User: The target is DNMP kinase from unclassified Caudoviricetes.

Target sequence: MIVGLIGYKNAGKTQITQAFRGLYPELPVRMIGFSNPLYKMLGVLGITEDEIQDKPNRNTPHPKLGGKSIQFALNSLGTDWGRKMIHENIWTDRAMDDAQSHLINFADNVRFPNEFDAVIDRDGLTVAIINPNVCDDGTAPEAHIADLQEQADYKLFNDPAKKSLNDCANELYQAIIQFRLNKCRTTKSFTLEV

Starting nanobody: EVQLVESGGGVVQPGGSLRLSCAASGFTYTTLVSYWYRQAAGIERELIARISESGNIKYVDSVKGRFTISRDNSENTMYLQMNSLRAEDTGLYYCAKRVMEGDLVAWTIWGQGTLVTVSS

Predicted complex (target, then binder):
């Protein structure tokens, strides 16, 4: 099963999934990163994950890139070649190929319409992670989040004043269980349940 | 009671056109996404087109440029215009809606299906 998490930076997406793994250690979980295939391709050139994740230094010249930056390589390989020349979904499709049907596969950073679509098209659950203390940072990756959260299958409010991370993780688990049960419902079943 | 009713299926020659309709009645839920699926004999049901409530549309590659999804919110009806039909388009066509109520987790409501046959 695929579970896509939609939320702003610091909304708690990673913290909730970590709490989930702590509460339900018996459940087989995998993390899906939509950019992981792209990062692995840079890894073939000797660019480490730590270097890629070092955001302040992404724009500095890199000796293994002929003096181009990691950010230049990410934009040119990921967008100019991958999405524009090959296929708009090349990275999302490749990342989703790692999903296994017997696992809970968390895609914990859904930011774009095509990533959201990749979850929906694979019969996955979309969950909006909403922290009232966090807002849009004004960057291009966050421009779609409000609209995608409105379209999500479930809205999980992560207010630290009202809920612990463990409470949020349990709520996420209950949403997963309910979503699986809902796939078996019919029009008659809905009428009888009410 | 919520119902989705497909109509407009029938027999058509290759290269022909059909317009499918999906009428929703008794609907008290919020619609998130509306879908068209098809199922050929011996094959799993496949998504062919969808439209979100915000108007975002997607097609599977095999129908792009031939099929057009649309909706009329005043009639609570969704459409699938199918042009340049091919033999491989033959099957049962289902509409579906991903819906929610209050703070409940979303679920999918299915129609009964309408048969499309493309043959010479």
């Amino acid at each position: 099963m695929i579970v896509g998490l939609i939320g702003y930076k610091n909304a708690g997406k990673t913290q909730i999934t970590q709490a989930f793994r702590g509460l339900y250690p018996e459940l087989p979980v995998r993390m899906i990163g939509f950019s992981n295939p792209l990062y692995k391709m840079l890894g073939v050139l000797g660019i480490t994950e730590d270097e890629i994740q070092d955001k302040p230094n992404r724009n500095t010249p890199h000796p293994k890139l002929g003096g181009k930056s990691i950010q230049f390589a990410l934009n040119s390989l990921g967008t100019d070649w991958g999405r524009k020349m090959i296929h708009e979904n090349i990275w999302t499709d490749r990342a989703m190929d790692d999903a296994q049907s017997h696992l809970i596969n968390f895609a914990d950073n859904v930011r774009f319409p095509n990533e959201f679509d990749a979850v929906i098209d694979r019969d996955g659950l979309t969950v909006a992670i909403i922290n009232p203390n966090v807002c849009d940072d004004g960057t291009a990756p966050e421009a779609h989040i409000a609209d995608l959260q409105e379209q999500a299958d479930y809205k999980l409010f992560n207010d630290p004043a009202k809920k612990s991370l463990n409470d949020c993780a349990n709520e996420l688990y209950q949403a997963i269980i309910q979503f699986r049960l809902n796939k078996c419902r019919t029009t008659k079943s809905f009428t009888l349940e009410v | 009671e919520v119902q989705l009713v497909e109509s407009g299926g029938g027999v058509v020659q290759p290269g022909g056109s059909l317009r499918l309709s999906c009428a929703a009645s008794g609907f008290t839920y919020t619609t998130l996404v509306s879908y068209w699926y098809r199922q050929a004999a011996g094959i799993e049901r496949e998504l062919i087109a969808r439209i979100s409530e915000s108007g975002n549309i997607k097609y599977v590659d095999s129908v792009k440029g031939r099929f057009t999804i649309s909706r009329d919110n005043s009639e609570n009806t969704m459409y699938l215009q199918m042009n340049s039909l091919r033999a491989e388009d033959t099957g049962l066509y289902y509409c579906a809606k991903r819906v929610m109520e209050g703070d409940l987790v979303a679920w999918t409501i299915w129609g009964q299906g309408t048969l499309v046959t493309v043959s010479s």

Advisor: Every structure and binding outcome here is a computational prediction, not a measurement.

User: After Trp107→Ile, how well does this nanobody bind?

Advisor: Trp107, in CDR3, rests against the target's Asn182. The variant is predicted to bind less well than the start, so tryptophan stays. It has no reliable pose, and the contacts cannot explain the result.

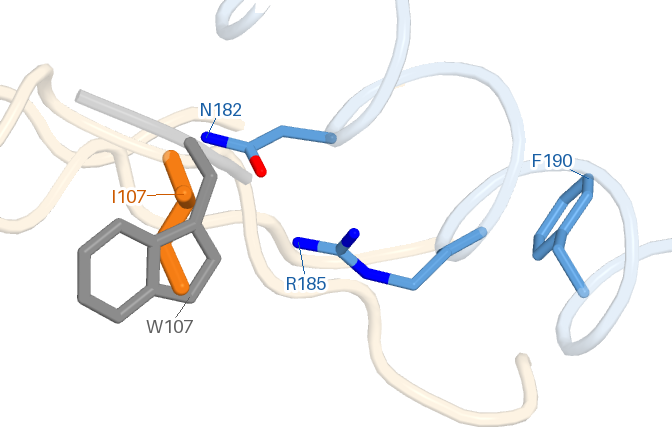
Trp107→Ile, with the old side chain gray, the new one orange, and target Asn182, Arg185 and Phe190 blue. The close-ups each come from a single predicted structure, whose polar contacts are dashed; the text counts only contacts that most of the models share.

User: How would you describe the impact of Asp103→Asn?

Advisor: Asp103, in CDR3, only grazes target Tyr154. The predicted impact is positive, making this the running best. Asn103 is just as peripheral, while the pose shifts and binder Tyr35 leaves target Ile120. Shedding a negative charge may suit this acidic site, though no new contact shows that.

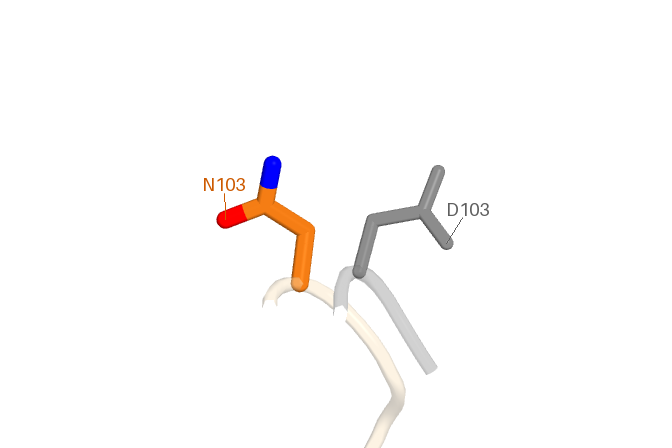
Asp103→Asn, with no target residue near enough to draw.

User: I need a binder at least as good as the running best. Does Lys58→Tyr clear that bar?

Advisor: Lys58, in CDR2, forms a salt bridge with target Asp121. Yes, the variant is predicted to match the running best, but is not carried forward. In a shifted pose, Tyr58 hydrogen-bonds to target Glu88. New packing on target Asp117, Ile120 and Gln151 may offset the loss of the Asp121 bridges from binder Lys58 and Arg50.

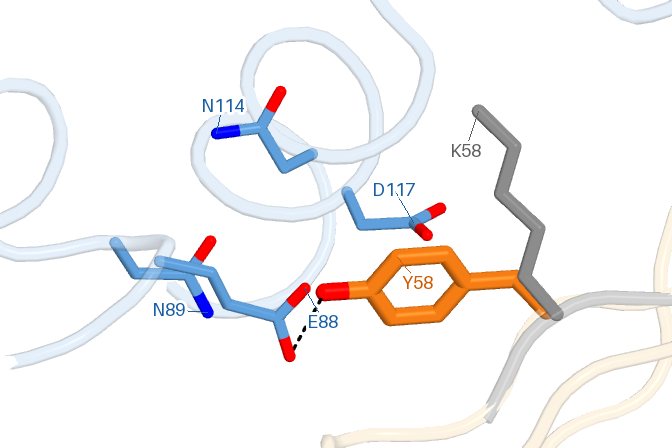
Lys58→Tyr near target Glu88, Asn89, Asn114 and Asp117, with the old binder laid onto the new pose.

User: Is it true that Asn103→Leu would leave binding unaffected?

Advisor: Asn103 just brushes target Tyr154. No, binding is expected to drop, so asparagine stays. No dependable pose emerges, but a hydrophobic side chain may be unwelcome at the edge of the interface.

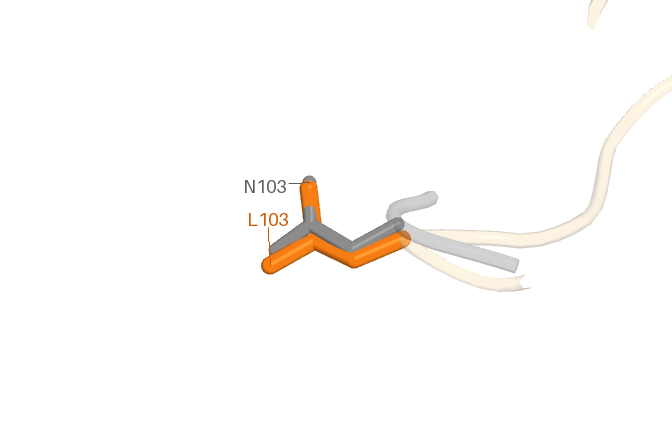
Asn103→Leu, with no target residue within drawing range.

User: After Met100→Lys, how well does the nanobody bind?

Advisor: Met100, in CDR3, lightly touches target Ala152, Asp153 and Lys155. The variant is predicted to bind far better, and becomes the running best. Lys100 hydrogen-bonds to the backbone of target Ala152. Binder Arg98 gains packing on target Ile120, while binder Asn103 settles against target Tyr154 and hydrogen-bonds to the Lys155 backbone. The new amine may anchor the loop so that its neighbors engage.

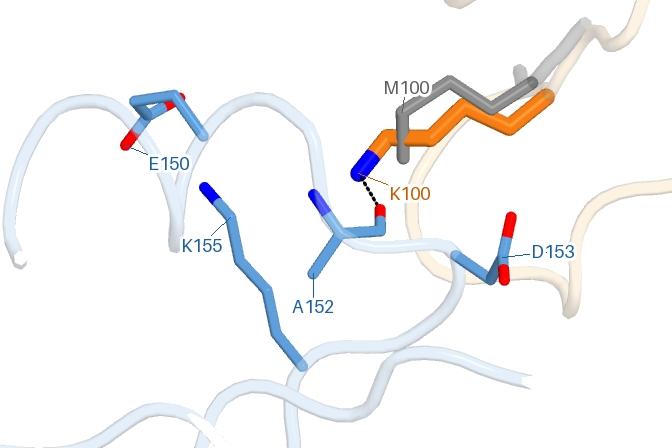
Met100→Lys beside target Glu150, Ala152, Asp153 and Lys155.

User: What impact does Trp107→Ile have on this running best?

Advisor: Trp107 now lies against both Asn182 and Arg185 of the target. The computed effect is negative, so tryptophan stays. The pose moves, and Ile107 keeps only Asn182. A short, branched side chain may cover this helix surface poorly.

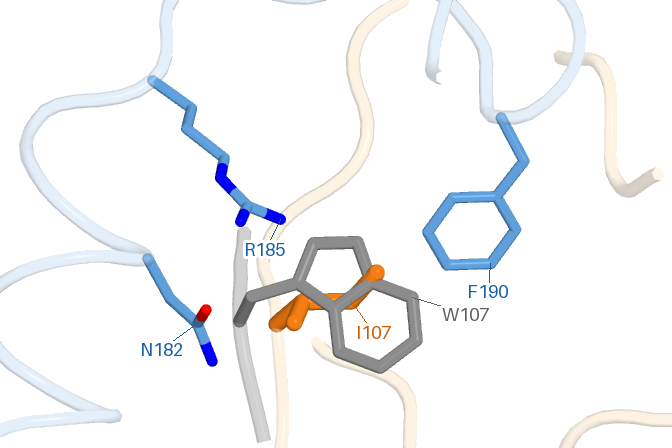
Trp107→Ile near target Asn182, Arg185 and Phe190.

User: Is Val105→Pro at least as good as the running best?

Advisor: Val105, in CDR3, nestles among target Tyr154, Ala175, Gln178 and Phe179, and its backbone hydrogen-bonds to Asn182. No, the variant is predicted to fall far short. Proline keeps those contacts in a shifted pose, so they don't explain the drop. Its ring may strain the loop.

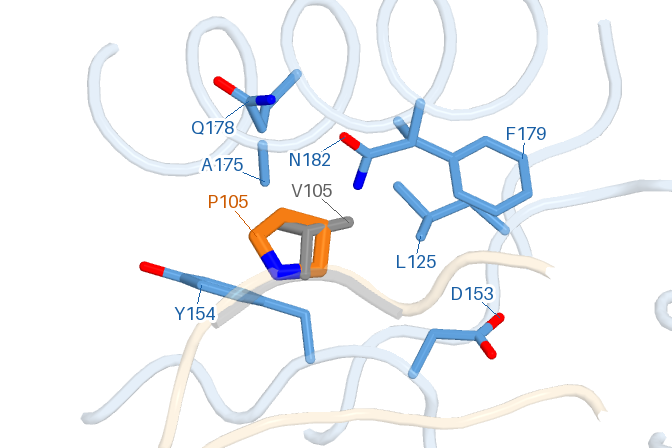
Val105→Pro among target Tyr154, Ala175, Gln178, Phe179 and Asn182.

User: Would Trp107→Glu leave binding unaffected?

Advisor: Trp107 still leans on target Asn182 and Arg185. Yes, predicted binding is essentially unaffected, and the running best stands. The pose shifts, with Glu107 touching Asn182 and forming a salt bridge to Arg185. That charge pair plausibly makes up for the lost aromatic surface, which isoleucine cannot do.

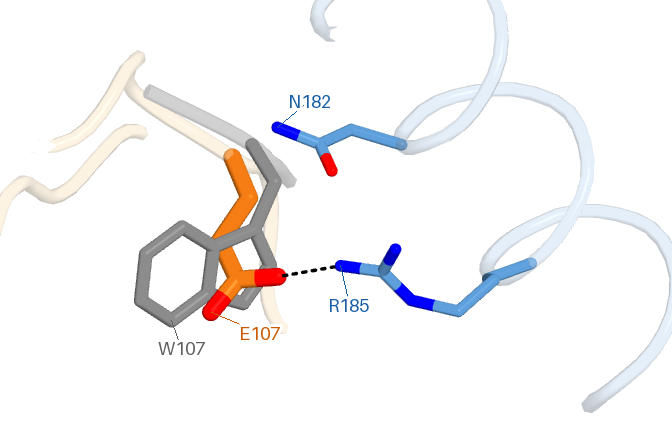
Trp107→Glu beside target Asn182 and Arg185.

User: How well does the nanobody bind after Arg98→Asn?

Advisor: Arg98, in CDR3, contacts target Ile120 and Phe179, hydrogen-bonds to the Gly124 backbone and forms a salt bridge with Asp153. The variant is expected to bind far less well, and is set aside. Its placement is uncertain, but asparagine is uncharged and presumably too short to span those partners.

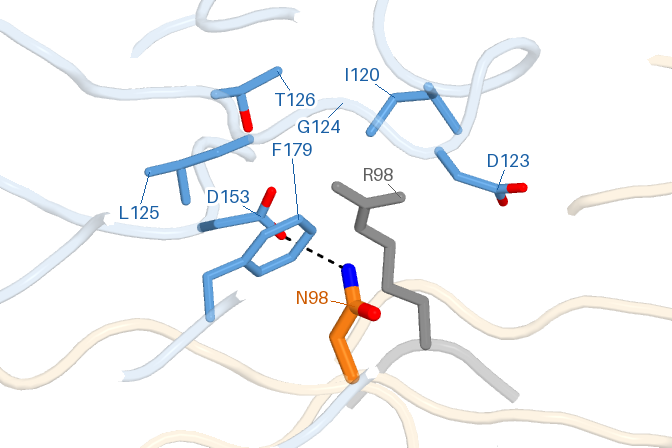
Arg98→Asn among target Ile120, Gly124, Asp153 and Phe179.

User: How would you describe the impact of Arg98→Lys?

Advisor: Arg98 links target Asp153 with Gly124, Ile120 and Phe179. The predicted impact is negative, though milder than with asparagine, and arginine stays. In an altered pose, Lys98 retains only the Asp153 bridge. Charge seems to do part of the job, with arginine's broad guanidinium group needed for the rest.

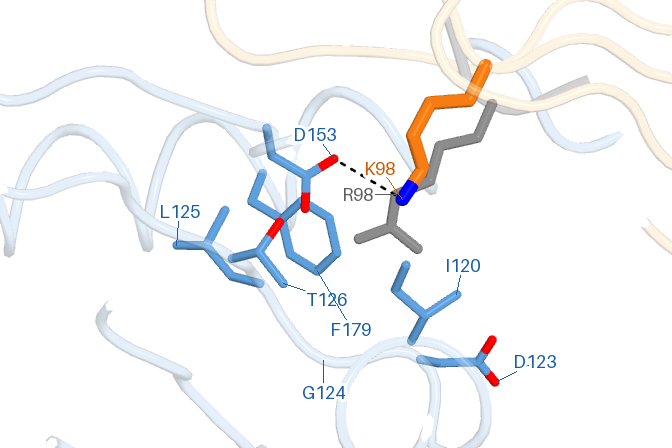
Arg98→Lys among target Ile120, Gly124, Asp153 and Phe179.

User: Does Leu32→Phe clear the bar set by the running best?

Advisor: Leu32, in CDR1, sits against target Gln151. No, the prediction puts the variant far below that bar. Phe32 only skims target Gln151 and Ala152, the pose changes, and binder Asn103 loses its hold on target Tyr154 and Lys155. The bulkier ring may fit badly enough to disturb CDR3.

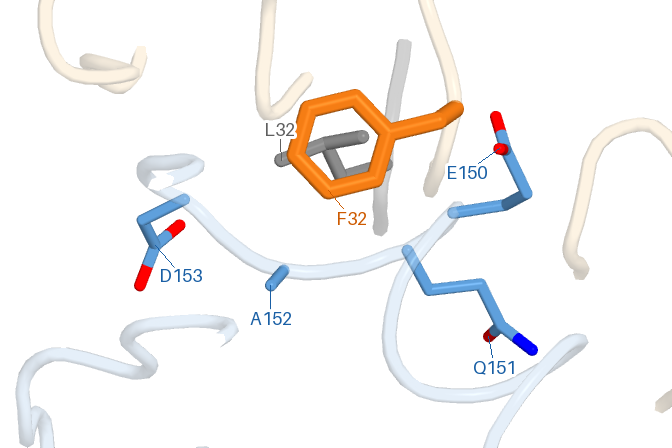
Leu32→Phe near target Glu150, Gln151, Ala152 and Asp153.

User: Is it true that Lys100→Asp would leave binding unchanged?

Advisor: Lys100 donates a hydrogen bond to the backbone of target Ala152. No, binding is expected to drop sharply, so lysine stays. There is no trustworthy pose, but a carboxylate cannot donate that bond and may be repelled by target Glu150 and Asp153.

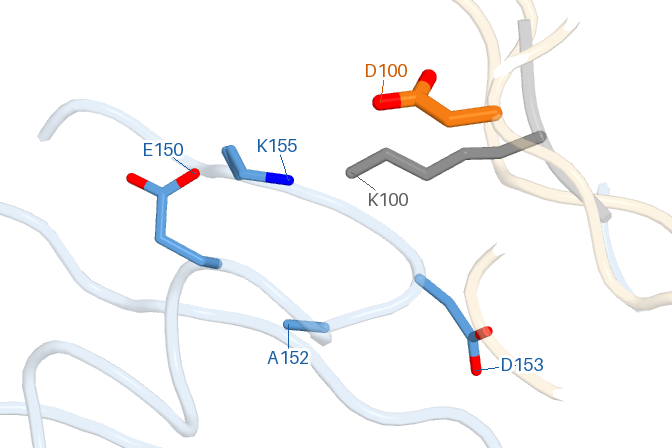
Lys100→Asp beside target Glu150, Ala152, Asp153 and Lys155.

User: After Arg98→Leu, how well does the nanobody bind?

Advisor: Arg98 makes polar contacts with target Gly124 and Asp153 and packs against Ile120 and Phe179. Predicted binding is far weaker, and the swap is dropped. No clear pose is found. Leucine might suit the hydrophobic neighbors, but it offers neither polar interaction.

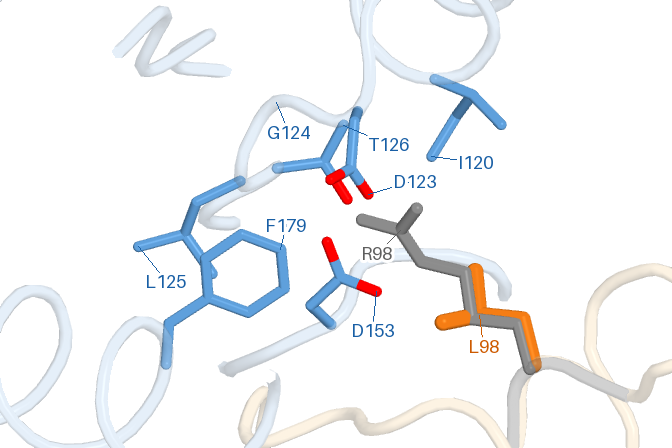
Arg98→Leu laid onto the earlier design's pose, with target Ile120, Gly124, Asp153 and Phe179.

User: What is the impact of Ser52→Arg?

Advisor: Ser52, in CDR2, hardly reaches target Gln151. The expected impact is positive, and this step gives the new running best. As the pose adjusts, Arg52 lies against target Phe116 and Asp117, forms a salt bridge with Asp117 and hydrogen-bonds to Gln151. Its length and charge appear to fill a gap that serine leaves open.

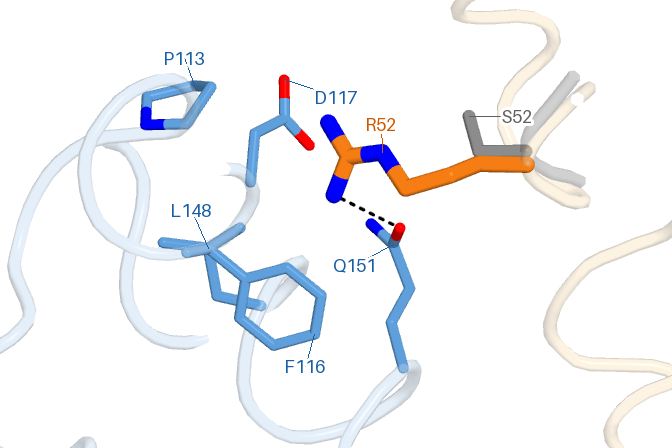
Ser52→Arg among target Pro113, Phe116, Asp117, Leu148 and Gln151.

User: Is Thr108→Asn at least as good as the running best?

Advisor: Thr108, in CDR3, makes only glancing contact with target Thr186. Yes, the variant is predicted to match the running best, without replacing it. Asn108 is similarly distant, suggesting that neither side chain contributes much.

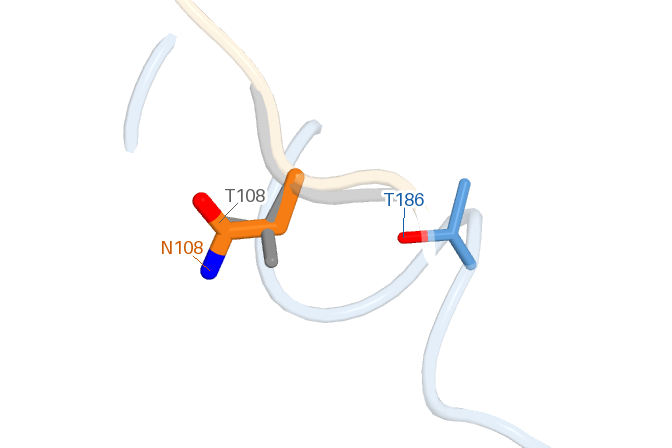
Thr108→Asn near target Thr186.

User: Would Val105→Gly leave binding unaffected?

Advisor: Val105 fills the space between target Tyr154, Ala175, Gln178 and Phe179. No, predicted binding falls steeply, so valine stays. Gly105 merely brushes target Asp153, Tyr154 and Asn182, and binder Ala106 loses its backbone hydrogen bond with Asp153. Removing the side chain probably empties a hydrophobic pocket and loosens the loop.

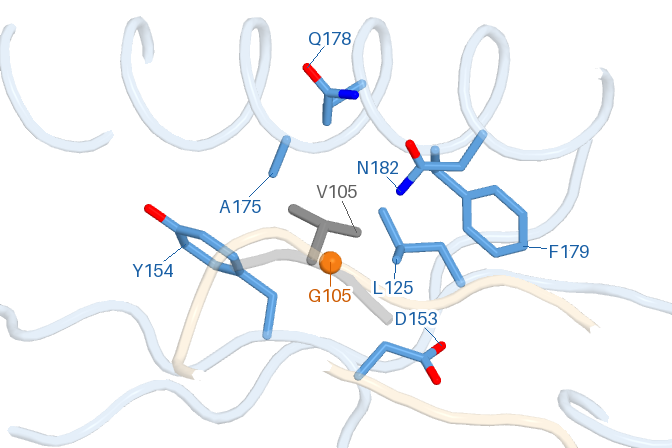
Val105→Gly among target Asp153, Tyr154, Ala175, Gln178, Phe179 and Asn182.

User: How well does the nanobody bind after Arg50→Asn?

Advisor: Arg50, in CDR2, forms salt bridges with target Asp117 and Asp121. The variant is predicted to bind less well, and is not kept. Asn50 scarcely reaches Asp121, the pose shifts, and binder Arg52 comes off target Phe116. Binder Asn56 and Lys58 pick up target Asp117, apparently too little to replace an arginine spanning both acids.

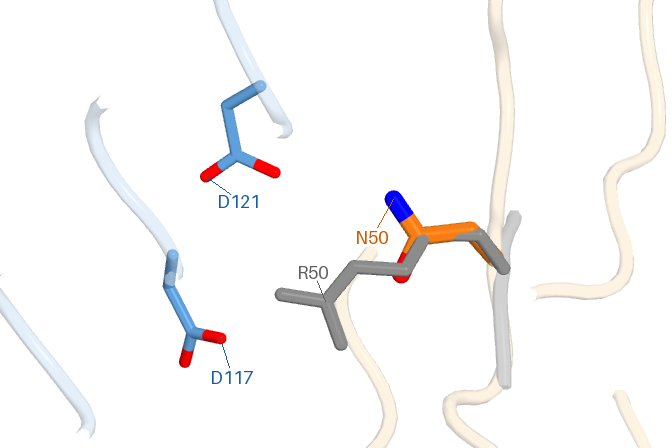
Arg50→Asn beside target Asp117 and Asp121.

User: How would you describe the impact of Ser54→Thr?

Advisor: Ser54, in CDR2, lies just within reach of target Gln151. The predicted impact is negligible, and serine stays. Thr54 touches Gln151 just as faintly, so the added methyl group seems to find nothing to grip.

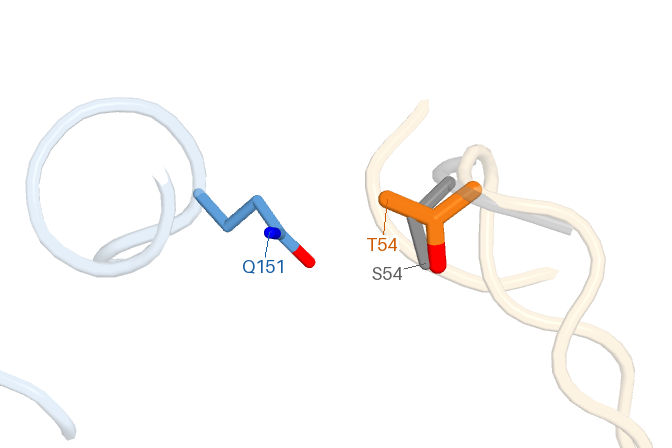
Ser54→Thr near target Gln151.

User: Which design ranks best overall, and what does this target want from a binder?

Advisor: The best carries Ser52→Arg + Met100→Lys + Asp103→Asn. It has a confidently modelled interface and is predicted to bind far better than the start.

Its sequence: EVQLVESGGGVVQPGGSLRLSCAASGFTYTTLVSYWYRQAAGIERELIARIRESGNIKYVDSVKGRFTISRDNSENTMYLQMNSLRAEDTGLYYCAKRVKEGNLVAWTIWGQGTLVTVSS

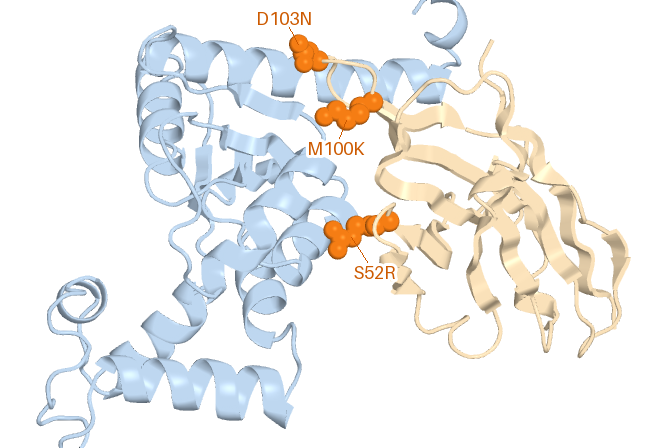
The whole final complex, with the target pale blue, the binder pale orange, and side chains that differ from the start as orange spheres.

The predictions favor long, positively charged side chains facing the target's acids and backbone carbonyls. In CDR2, Arg50, Arg52 and Lys58 engage the target helix bearing Asp117 and Asp121, although tyrosine does about as well at 58. In CDR3, the predictions favor arginine at 98, reaching target Asp153 and Gly124, and lysine at 100, bonding to target Ala152.

They also favor well-fitted aliphatic side chains: binder Val105 against target Tyr154 and Phe179, with the neighboring Ala106 backbone paired to target Asp153, and binder Leu32 against target Gln151. Neutral, polar asparagine is the best tried at binder position 103. Position 107 accepts tryptophan or glutamate, and the peripheral positions 54 and 108 tolerate the modest polar swaps tried.

The largest predicted losses come from putting asparagine or leucine at binder position 98, aspartate at 100, glycine or proline at 105, or phenylalanine at 32. Asparagine at 50, lysine at 98, leucine at 103 and isoleucine at 107 are predicted to cost less, but are also best avoided.